Engineer: The target is an NlpE N-terminal domain-containing copper resistance protein from Vitreoscilla, possibly just one domain of it: MKTLSFALACSFFLAACQYRTHAQIAANHARHQDHDHMREHLAYSMTGDTAENSLDWAGLYVGHIPCPECDSIRIDLELRPDKTYHLQEQHLTENRIHHQQQFTGRFEFDARQPSLIRLDAQAAQRIFFIGEGYAEARNRQTGAPLSNERSYRIAQIKAY

The starting binder is a nanobody: QVQLVESGGGLVQAGDSLRLSCAASGLTFRNYPVGWFRQAPGREREFVASISVLGTTNYGTDSVKGRFAISRDNAKNTMYLQMNSLKPEDTAVYYCAAGGPYGLRNDYDYWGQGTQVTVSS

Computed backbone of the complex, before any changes:
Amino acid sequence: MKTLSFALACSFFLAACQYRTHAQIAANHARHQDHDHMREHLAYSMTGDTAENSLDWAGLYVGHIPCPECDSIRIDLELRPDKTYHLQEQHLTENRIHHQQQFTGRFEFDARQPSLIRLDAQAAQRIFFIGEGYAEARNRQTGAPLSNERSYRIAQIKAY
Amino acid sequence: QVQLVESGGGLVQAGDSLRLSCAASGLTFRNYPVGWFRQAPGREREFVASISVLGTTNYGTDSVKGRFAISRDNAKNTMYLQMNSLKPEDTAVYYCAAGGPYGLRNDYDYWGQGTQVTVSS
């Protein structure tokens, strides 16, 4: 009945905003997995608490993510309490929109990875990780981060 | 659900031309980086050609660039690979692919089943 054998820990780096070139540090966070505090957070996340029941996930998320051939992609993601969404994506160069698209539909929290949401087929089943005060675009097939070096996070600017 | 389906492969002789097609459902090609890859038996999958969201084309080698042309028909949600002056070394299974919605280099999330191209000497 005791399930505390999980031996994984991560170290969060305090000065992430100071380390513009330290994306390797974020990728190496798992190396410090044996800190007791980190294990409790990971165990808590893995044993039953979900983004759905623990976070103020409904709201508006806005941010800019990397764009391979433009300056950035602006993401506006609205998650509504009834599990509907609106998503707008704008490809920007020199503050001009070269391309944009919008999606509406329903989303679900992933049963196997409870911090992930999956948008429906209207948005080609895009996946976002839902954290405290942010969302992060993720690989649709694996749910893994899209980059160890570049941030794909968007900030929750309004909670409902 | 996203599905990519290749067609147009077959057996041809050296010097012939073929046009491969890739039809998509559940995904609008205009909004994703898309491309063609190929794999010959016993070799690693190699990049052939791509077209970006903004319309920029890229080719894997100079030999391919002079002979192959990628294009996209947004009205039909279909991507093409025109292959001219085919050589026996072009023999492979050809796959179409689409990158994830936020388009990392070499990070293709969606793949077709492949179509065989065989070029006899």

Where does it sit?

Analyst: Across several strands and loops. Numbering each chain sequentially, CDR1 meets target His99, Gln101 and Arg126, CDR2 meets Glu69 and His99, and CDR3 reaches Ile65, Ala137 and Arg140. All structures and outcomes here are computed, not measured, and may be mistaken.

Engineer: Each candidate mutates the parent, the best binder so far. How does Asp109 to Gln in CDR3 fare?

Analyst: It is predicted to fare better. Asp109 has a backbone hydrogen bond to target Gln141. Gln keeps it and adds bonds to target Arg140, including one from its side chain to that backbone. Its longer, hydrogen-donating amide probably suits this loop, although binder Tyr102 loses a bond to target Arg126. Gln109 is carried forward.

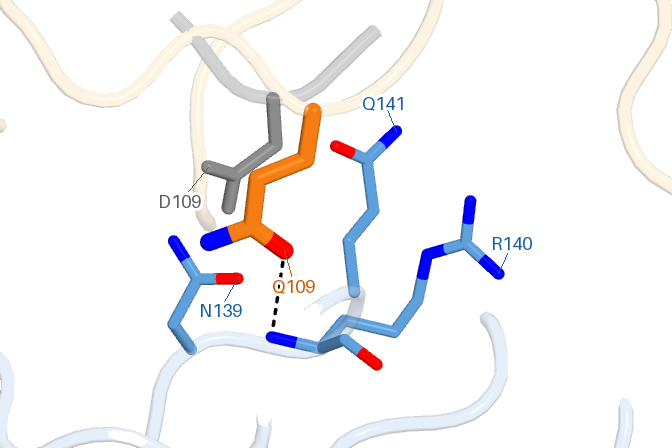
Asp109 to Gln beside target Asn139, Arg140 and Gln141, with the old side chain gray, the new one orange and target residues blue. Throughout, dashed lines are the polar contacts of just the one model drawn; the description keeps to bonds found in a majority of the models.

Engineer: What is the consequence of Leu54 to Phe in CDR2 with Gly103 to Asn in CDR3?

Analyst: Reduced binding is predicted. Leu54 rests on target Glu69, while Phe also reaches Cys67, Cys70, His91 and His98. Position 103 only brushes the target's Pro68 loop either way. The wider contact doesn't explain the decline, and either mutation could be responsible.

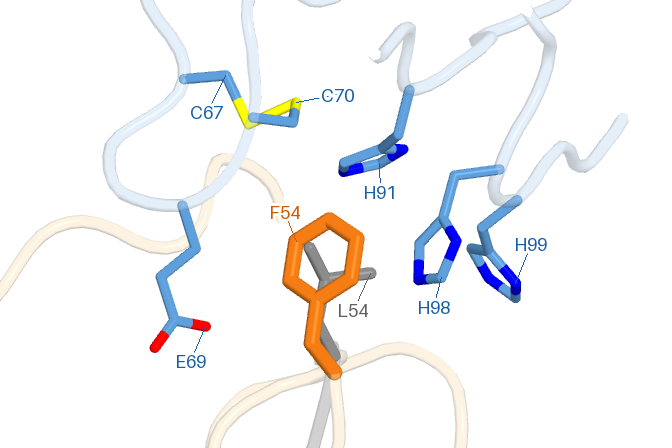
Leu54 to Phe among target Cys67, Glu69, Cys70, His91 and His98.

Engineer: Does Tyr102 to Phe with Gly103 to Asp, both in CDR3, weaken or strengthen the grip?

Analyst: It greatly weakens the predicted grip, leaving no reliable pose. Tyr102 lies against target Ile65, Ile73, Ile75 and Ala137 and hydrogen-bonds to Glu89. Phe lacks its hydroxyl, and Asp puts a charge near target Pro68, but their effects can't be separated.

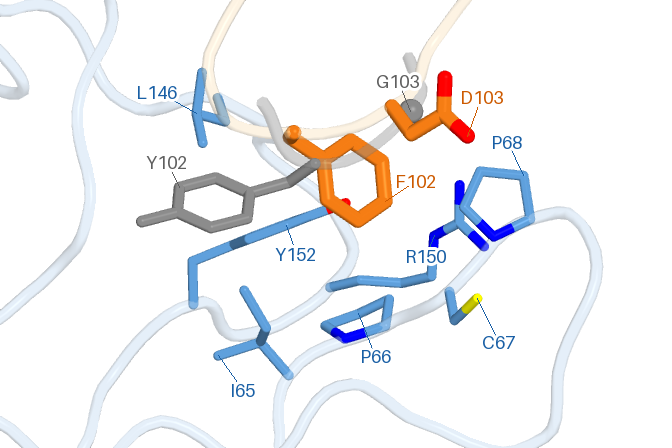
Tyr102 to Phe and Gly103 to Asp, laid onto the parent's pose near target Ile65, Pro68 and Tyr152.

Engineer: Does Tyr102 to Ser alone hurt or help?

Analyst: It hurts badly in the prediction, and the binder finds no convincing placement. Ser has a hydroxyl but is probably too short to reach target Glu89 or cover the hydrophobic patch around Ile65.

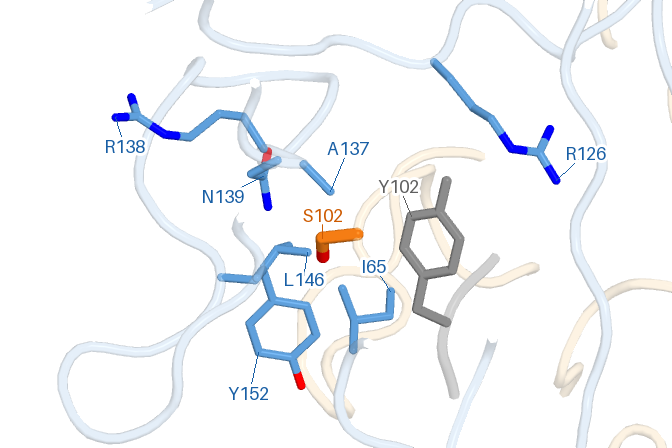
Tyr102 to Ser, laid onto the parent's pose near target Ile65, Ala137 and Leu146.

Engineer: True or false: Ser52 to Gly in CDR2 with Gly100 to Leu in CDR3 boosts affinity.

Analyst: True, predicted affinity goes up. Position 52 gives up its hydrogen bond to target Glu69, but the pose shifts and the backbones of binder Val53 and Thr56 bond to Glu69 instead. Val53 also gains target His91. Leu100, where Gly had no steady contact, lies against target Arg126, while binder Pro101 leaves that arginine and Tyr102 leaves Ile73 and Ile75. Extra room in CDR2 and new nonpolar contact could both contribute. Both mutations enter the parent.

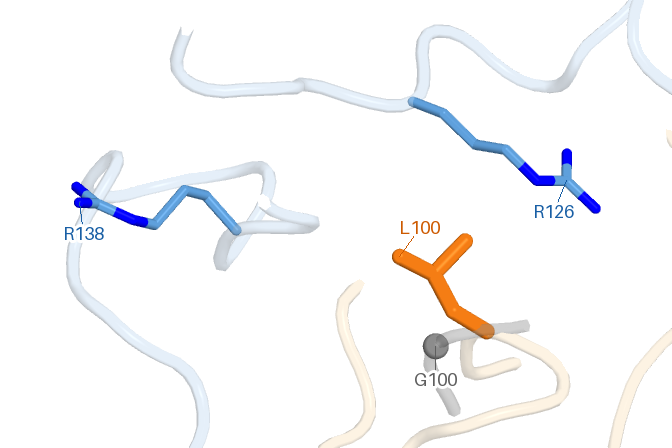
Gly100 to Leu beside target Arg126 and Arg138.

Engineer: What is Gly99 to Asn in CDR3 likely to do?

Analyst: Likely enhance binding, by the prediction. Neither residue touches the target steadily, and binder Thr56 loses its contacts with target Glu69, so the contacts don't explain the gain. Asn might restrain the loop, but that is conjecture. It is kept.

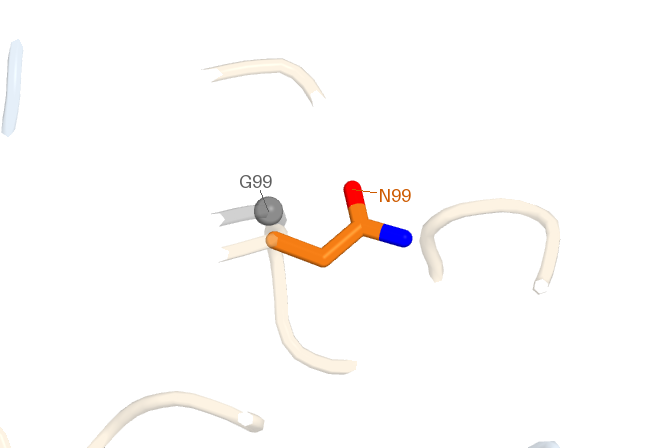
Gly99 to Asn, with no target residue close enough to draw.

Engineer: How does Leu104 to Gln with Asn106 to Tyr, both in CDR3, compare with the parent?

Analyst: It is predicted to fare about equally. Leu104 only grazes target Leu146 and Tyr152, whereas Gln hydrogen-bonds to the Leu146 backbone. Position 106 makes no lasting contact either way. Both seem peripheral, and the parent stands.

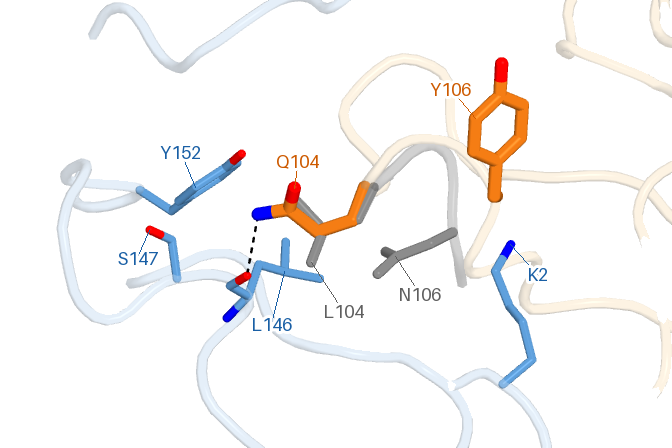
Leu104 to Gln and Asn106 to Tyr near target Leu146, Ser147 and Tyr152.

Engineer: What follows from Gly52 to Tyr with Leu54 to Arg in CDR2?

Analyst: Sharply reduced predicted binding, with no dependable pose. In the parent, Gly52 skims target Glu69, while Leu54 bonds to it through the backbone and lies against it and His98. Arg might seem a natural partner for Glu69, but two larger side chains may crowd this turn. Neither can be blamed alone.

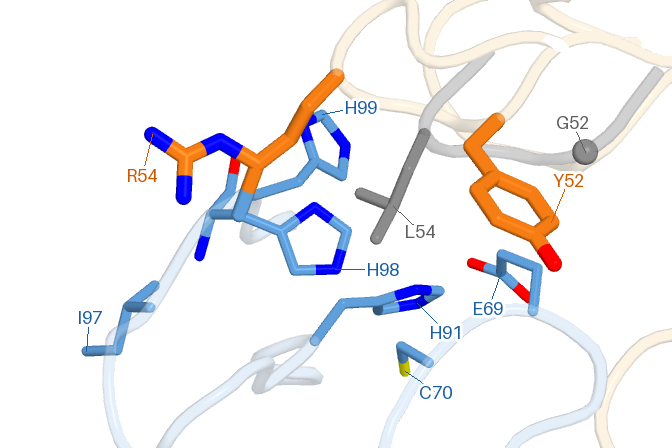
Gly52 to Tyr and Leu54 to Arg near target Glu69, His91 and His98.

Engineer: Does Arg30 to Leu in CDR1 with Val53 to Trp in CDR2 loosen or tighten the grip?

Analyst: It is expected to loosen it greatly, and no pose is trustworthy. Both original residues rest on target His99, and Val53 also touches His91 and bonds to Glu69. Trp may not fit Val's space, though losing Arg30 could matter too.

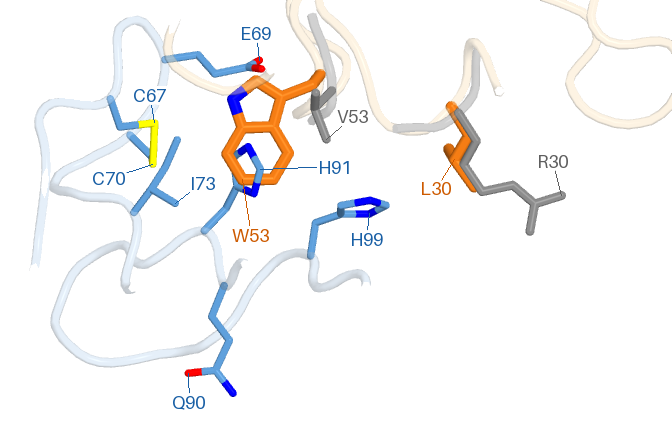
Arg30 to Leu and Val53 to Trp, laid onto the parent's pose near target Glu69, His91 and His99.

Engineer: Does Leu54 to Tyr alone hurt or help?

Analyst: It hurts greatly in the prediction. The pose shifts, and position 54 trades target Glu69 and His98 for His91, His99 and a hydrogen bond to Gln101. Binder Asn31 loses its bond to target His99, and Tyr32 leaves Ala124. Despite new contacts elsewhere, the ring appears to displace CDR1 from its partners.

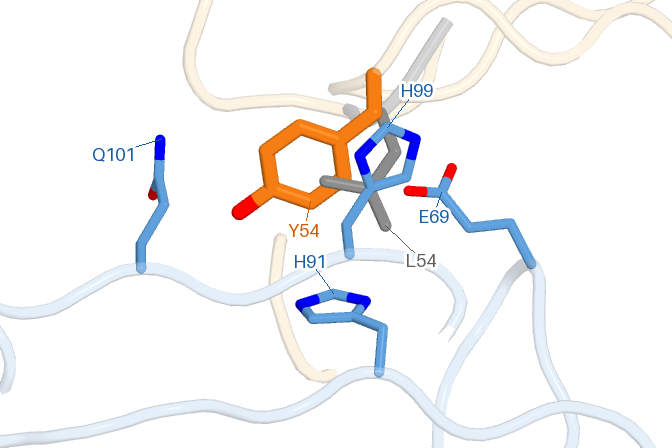
Leu54 to Tyr near target Glu69, His91, His99 and Gln101, with the parent laid onto the new pose.

Engineer: True or false: Asn31 to Ser in CDR1 raises affinity.

Analyst: False, predicted affinity stays about level. Ser loses Asn's hydrogen bond to target His99 and its packing against Gln101, but keeps the backbone bond to Gln101 and adds a side-chain one. The exchange seems even, so Asn31 stays.

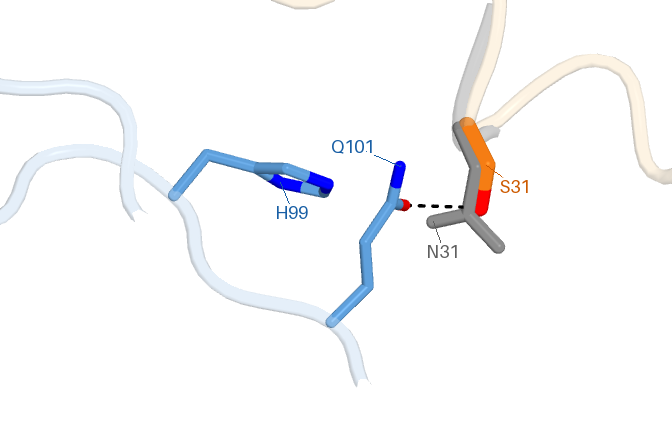
Asn31 to Ser beside target His99 and Gln101.

Engineer: What is Pro101 to Asp in CDR3 likely to do?

Analyst: Likely diminish binding a great deal, as modelled. Pro rests on target His91. Asp instead forms a salt bridge with target Arg140 and touches Leu146 in a shifted pose. Binder Tyr32 and Leu100 both lose their packing against target Arg126, and Tyr32 also leaves Ala124. Proline's rigidity may hold the loop in a shape worth more than the charge pair.

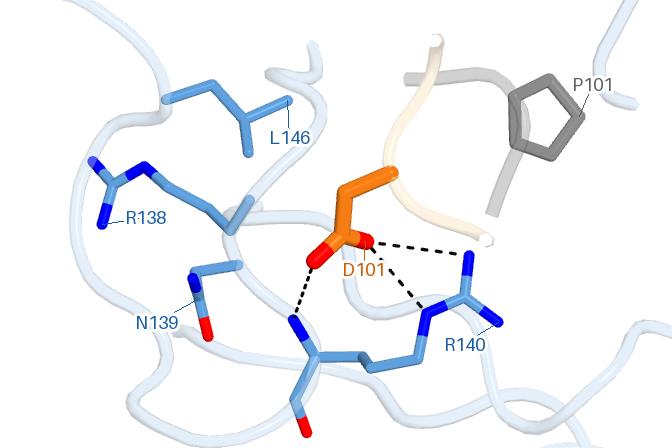
Pro101 to Asp near target Arg140 and Leu146, with the parent laid onto the new pose.

Engineer: How does Leu104 to Glu fare?

Analyst: About equally, by the prediction. A glancing contact with target Leu146 and Tyr152 becomes a salt bridge to Arg150. At the interface's edge, water probably competes with such pairs, much as it may with the earlier Gln bond. Leu104 remains.

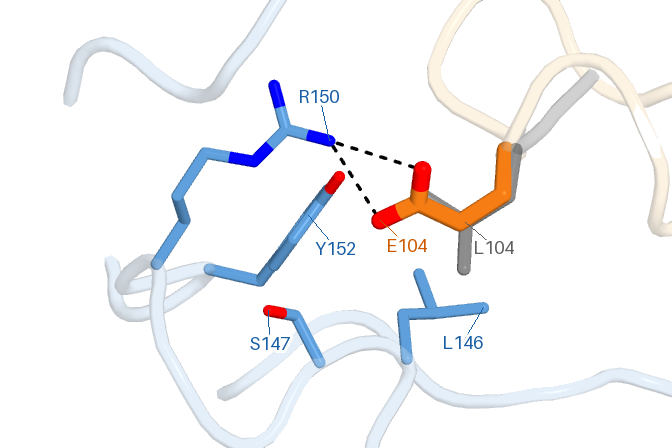
Leu104 to Glu near target Leu146, Arg150 and Tyr152, with the parent laid onto the new pose.

Engineer: What is the consequence of Tyr102 to Met?

Analyst: Reduced predicted binding. Tyr now covers target Ile65, Ile73, Ala137 and Leu146. Met keeps only Ile65 of these, adding contact and a backbone bond with Tyr152, while binder Pro101 loses target His91. A flexible chain seems to fill this patch less well than the broad ring.

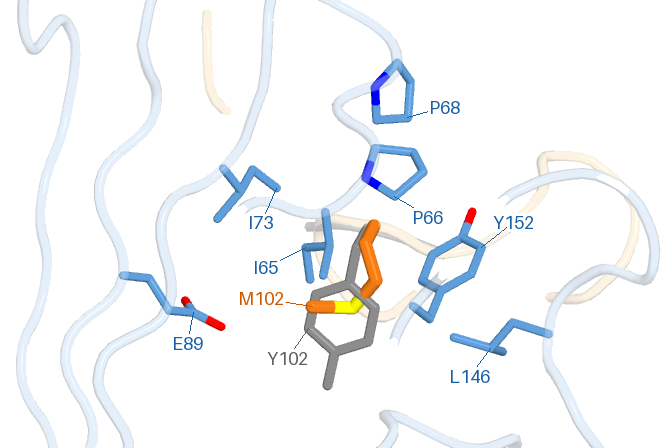
Tyr102 to Met among target Ile65, Ile73, Leu146 and Tyr152.

Engineer: Does Leu54 to Phe with Gln109 back to Asp weaken or strengthen the grip?

Analyst: It is predicted to weaken it greatly, with no credible pose. The pair disturbs both Leu54's hold on target Glu69 and Gln109's bonds to Arg140. Earlier candidates cast suspicion on each mutation, but this one doesn't divide the blame.

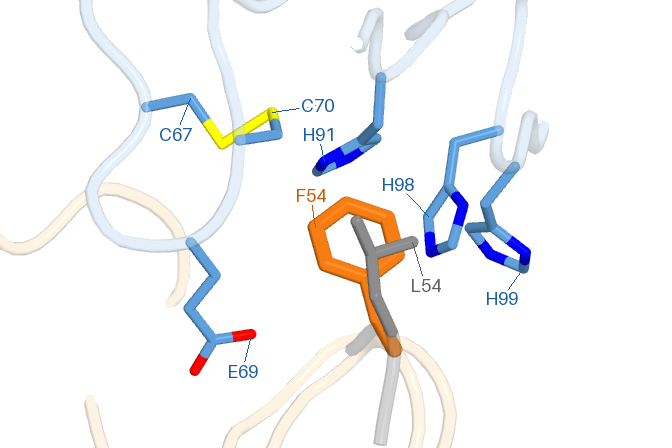
Leu54 to Phe near target Glu69, His91, His98 and His99.

Engineer: Which design comes out best?

Analyst: The one carrying Ser52 to Gly, Gly99 to Asn, Gly100 to Leu and Asp109 to Gln. It is predicted to bind far better than the start, with moderate confidence in its interface.

Its sequence is: QVQLVESGGGLVQAGDSLRLSCAASGLTFRNYPVGWFRQAPGREREFVASIGVLGTTNYGTDSVKGRFAISRDNAKNTMYLQMNSLKPEDTAVYYCAANLPYGLRNDYQYWGQGTQVTVSS

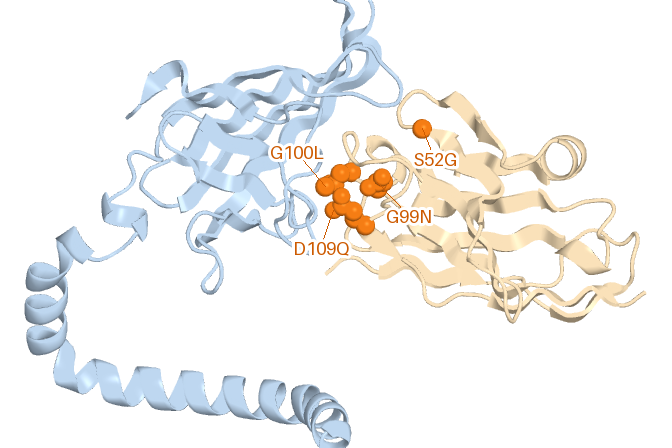
The final complex, with the target pale blue, the binder pale orange and side chains that differ from the start as orange spheres.

Engineer: What does this target want from a binder?

Analyst: The predictions favor Tyr102 over the target's hydrophobic patch at Ile65, Ile73, Ala137 and Leu146. They favor a compact CDR2, with Gly52 beside Val53 and Leu54, whose backbones bond to target Glu69. Binder Tyr32 and Leu100 cover target Arg126, Pro101 meets His91, and Gln109 and Tyr110 hydrogen-bond to Arg140. Asn99 is favored for reasons the contacts don't reveal. Binder position 31 accepts either small polar residue tried, and 104 tolerates nonpolar, polar or acidic side chains.

They disfavor Ser or Met at 102 and Asp at 101, and every candidate with a bulkier side chain at 52, 53 or 54 does worse, though only Tyr54 appears alone. Avoid chasing a new salt bridge or extra contacts at the cost of the existing pose.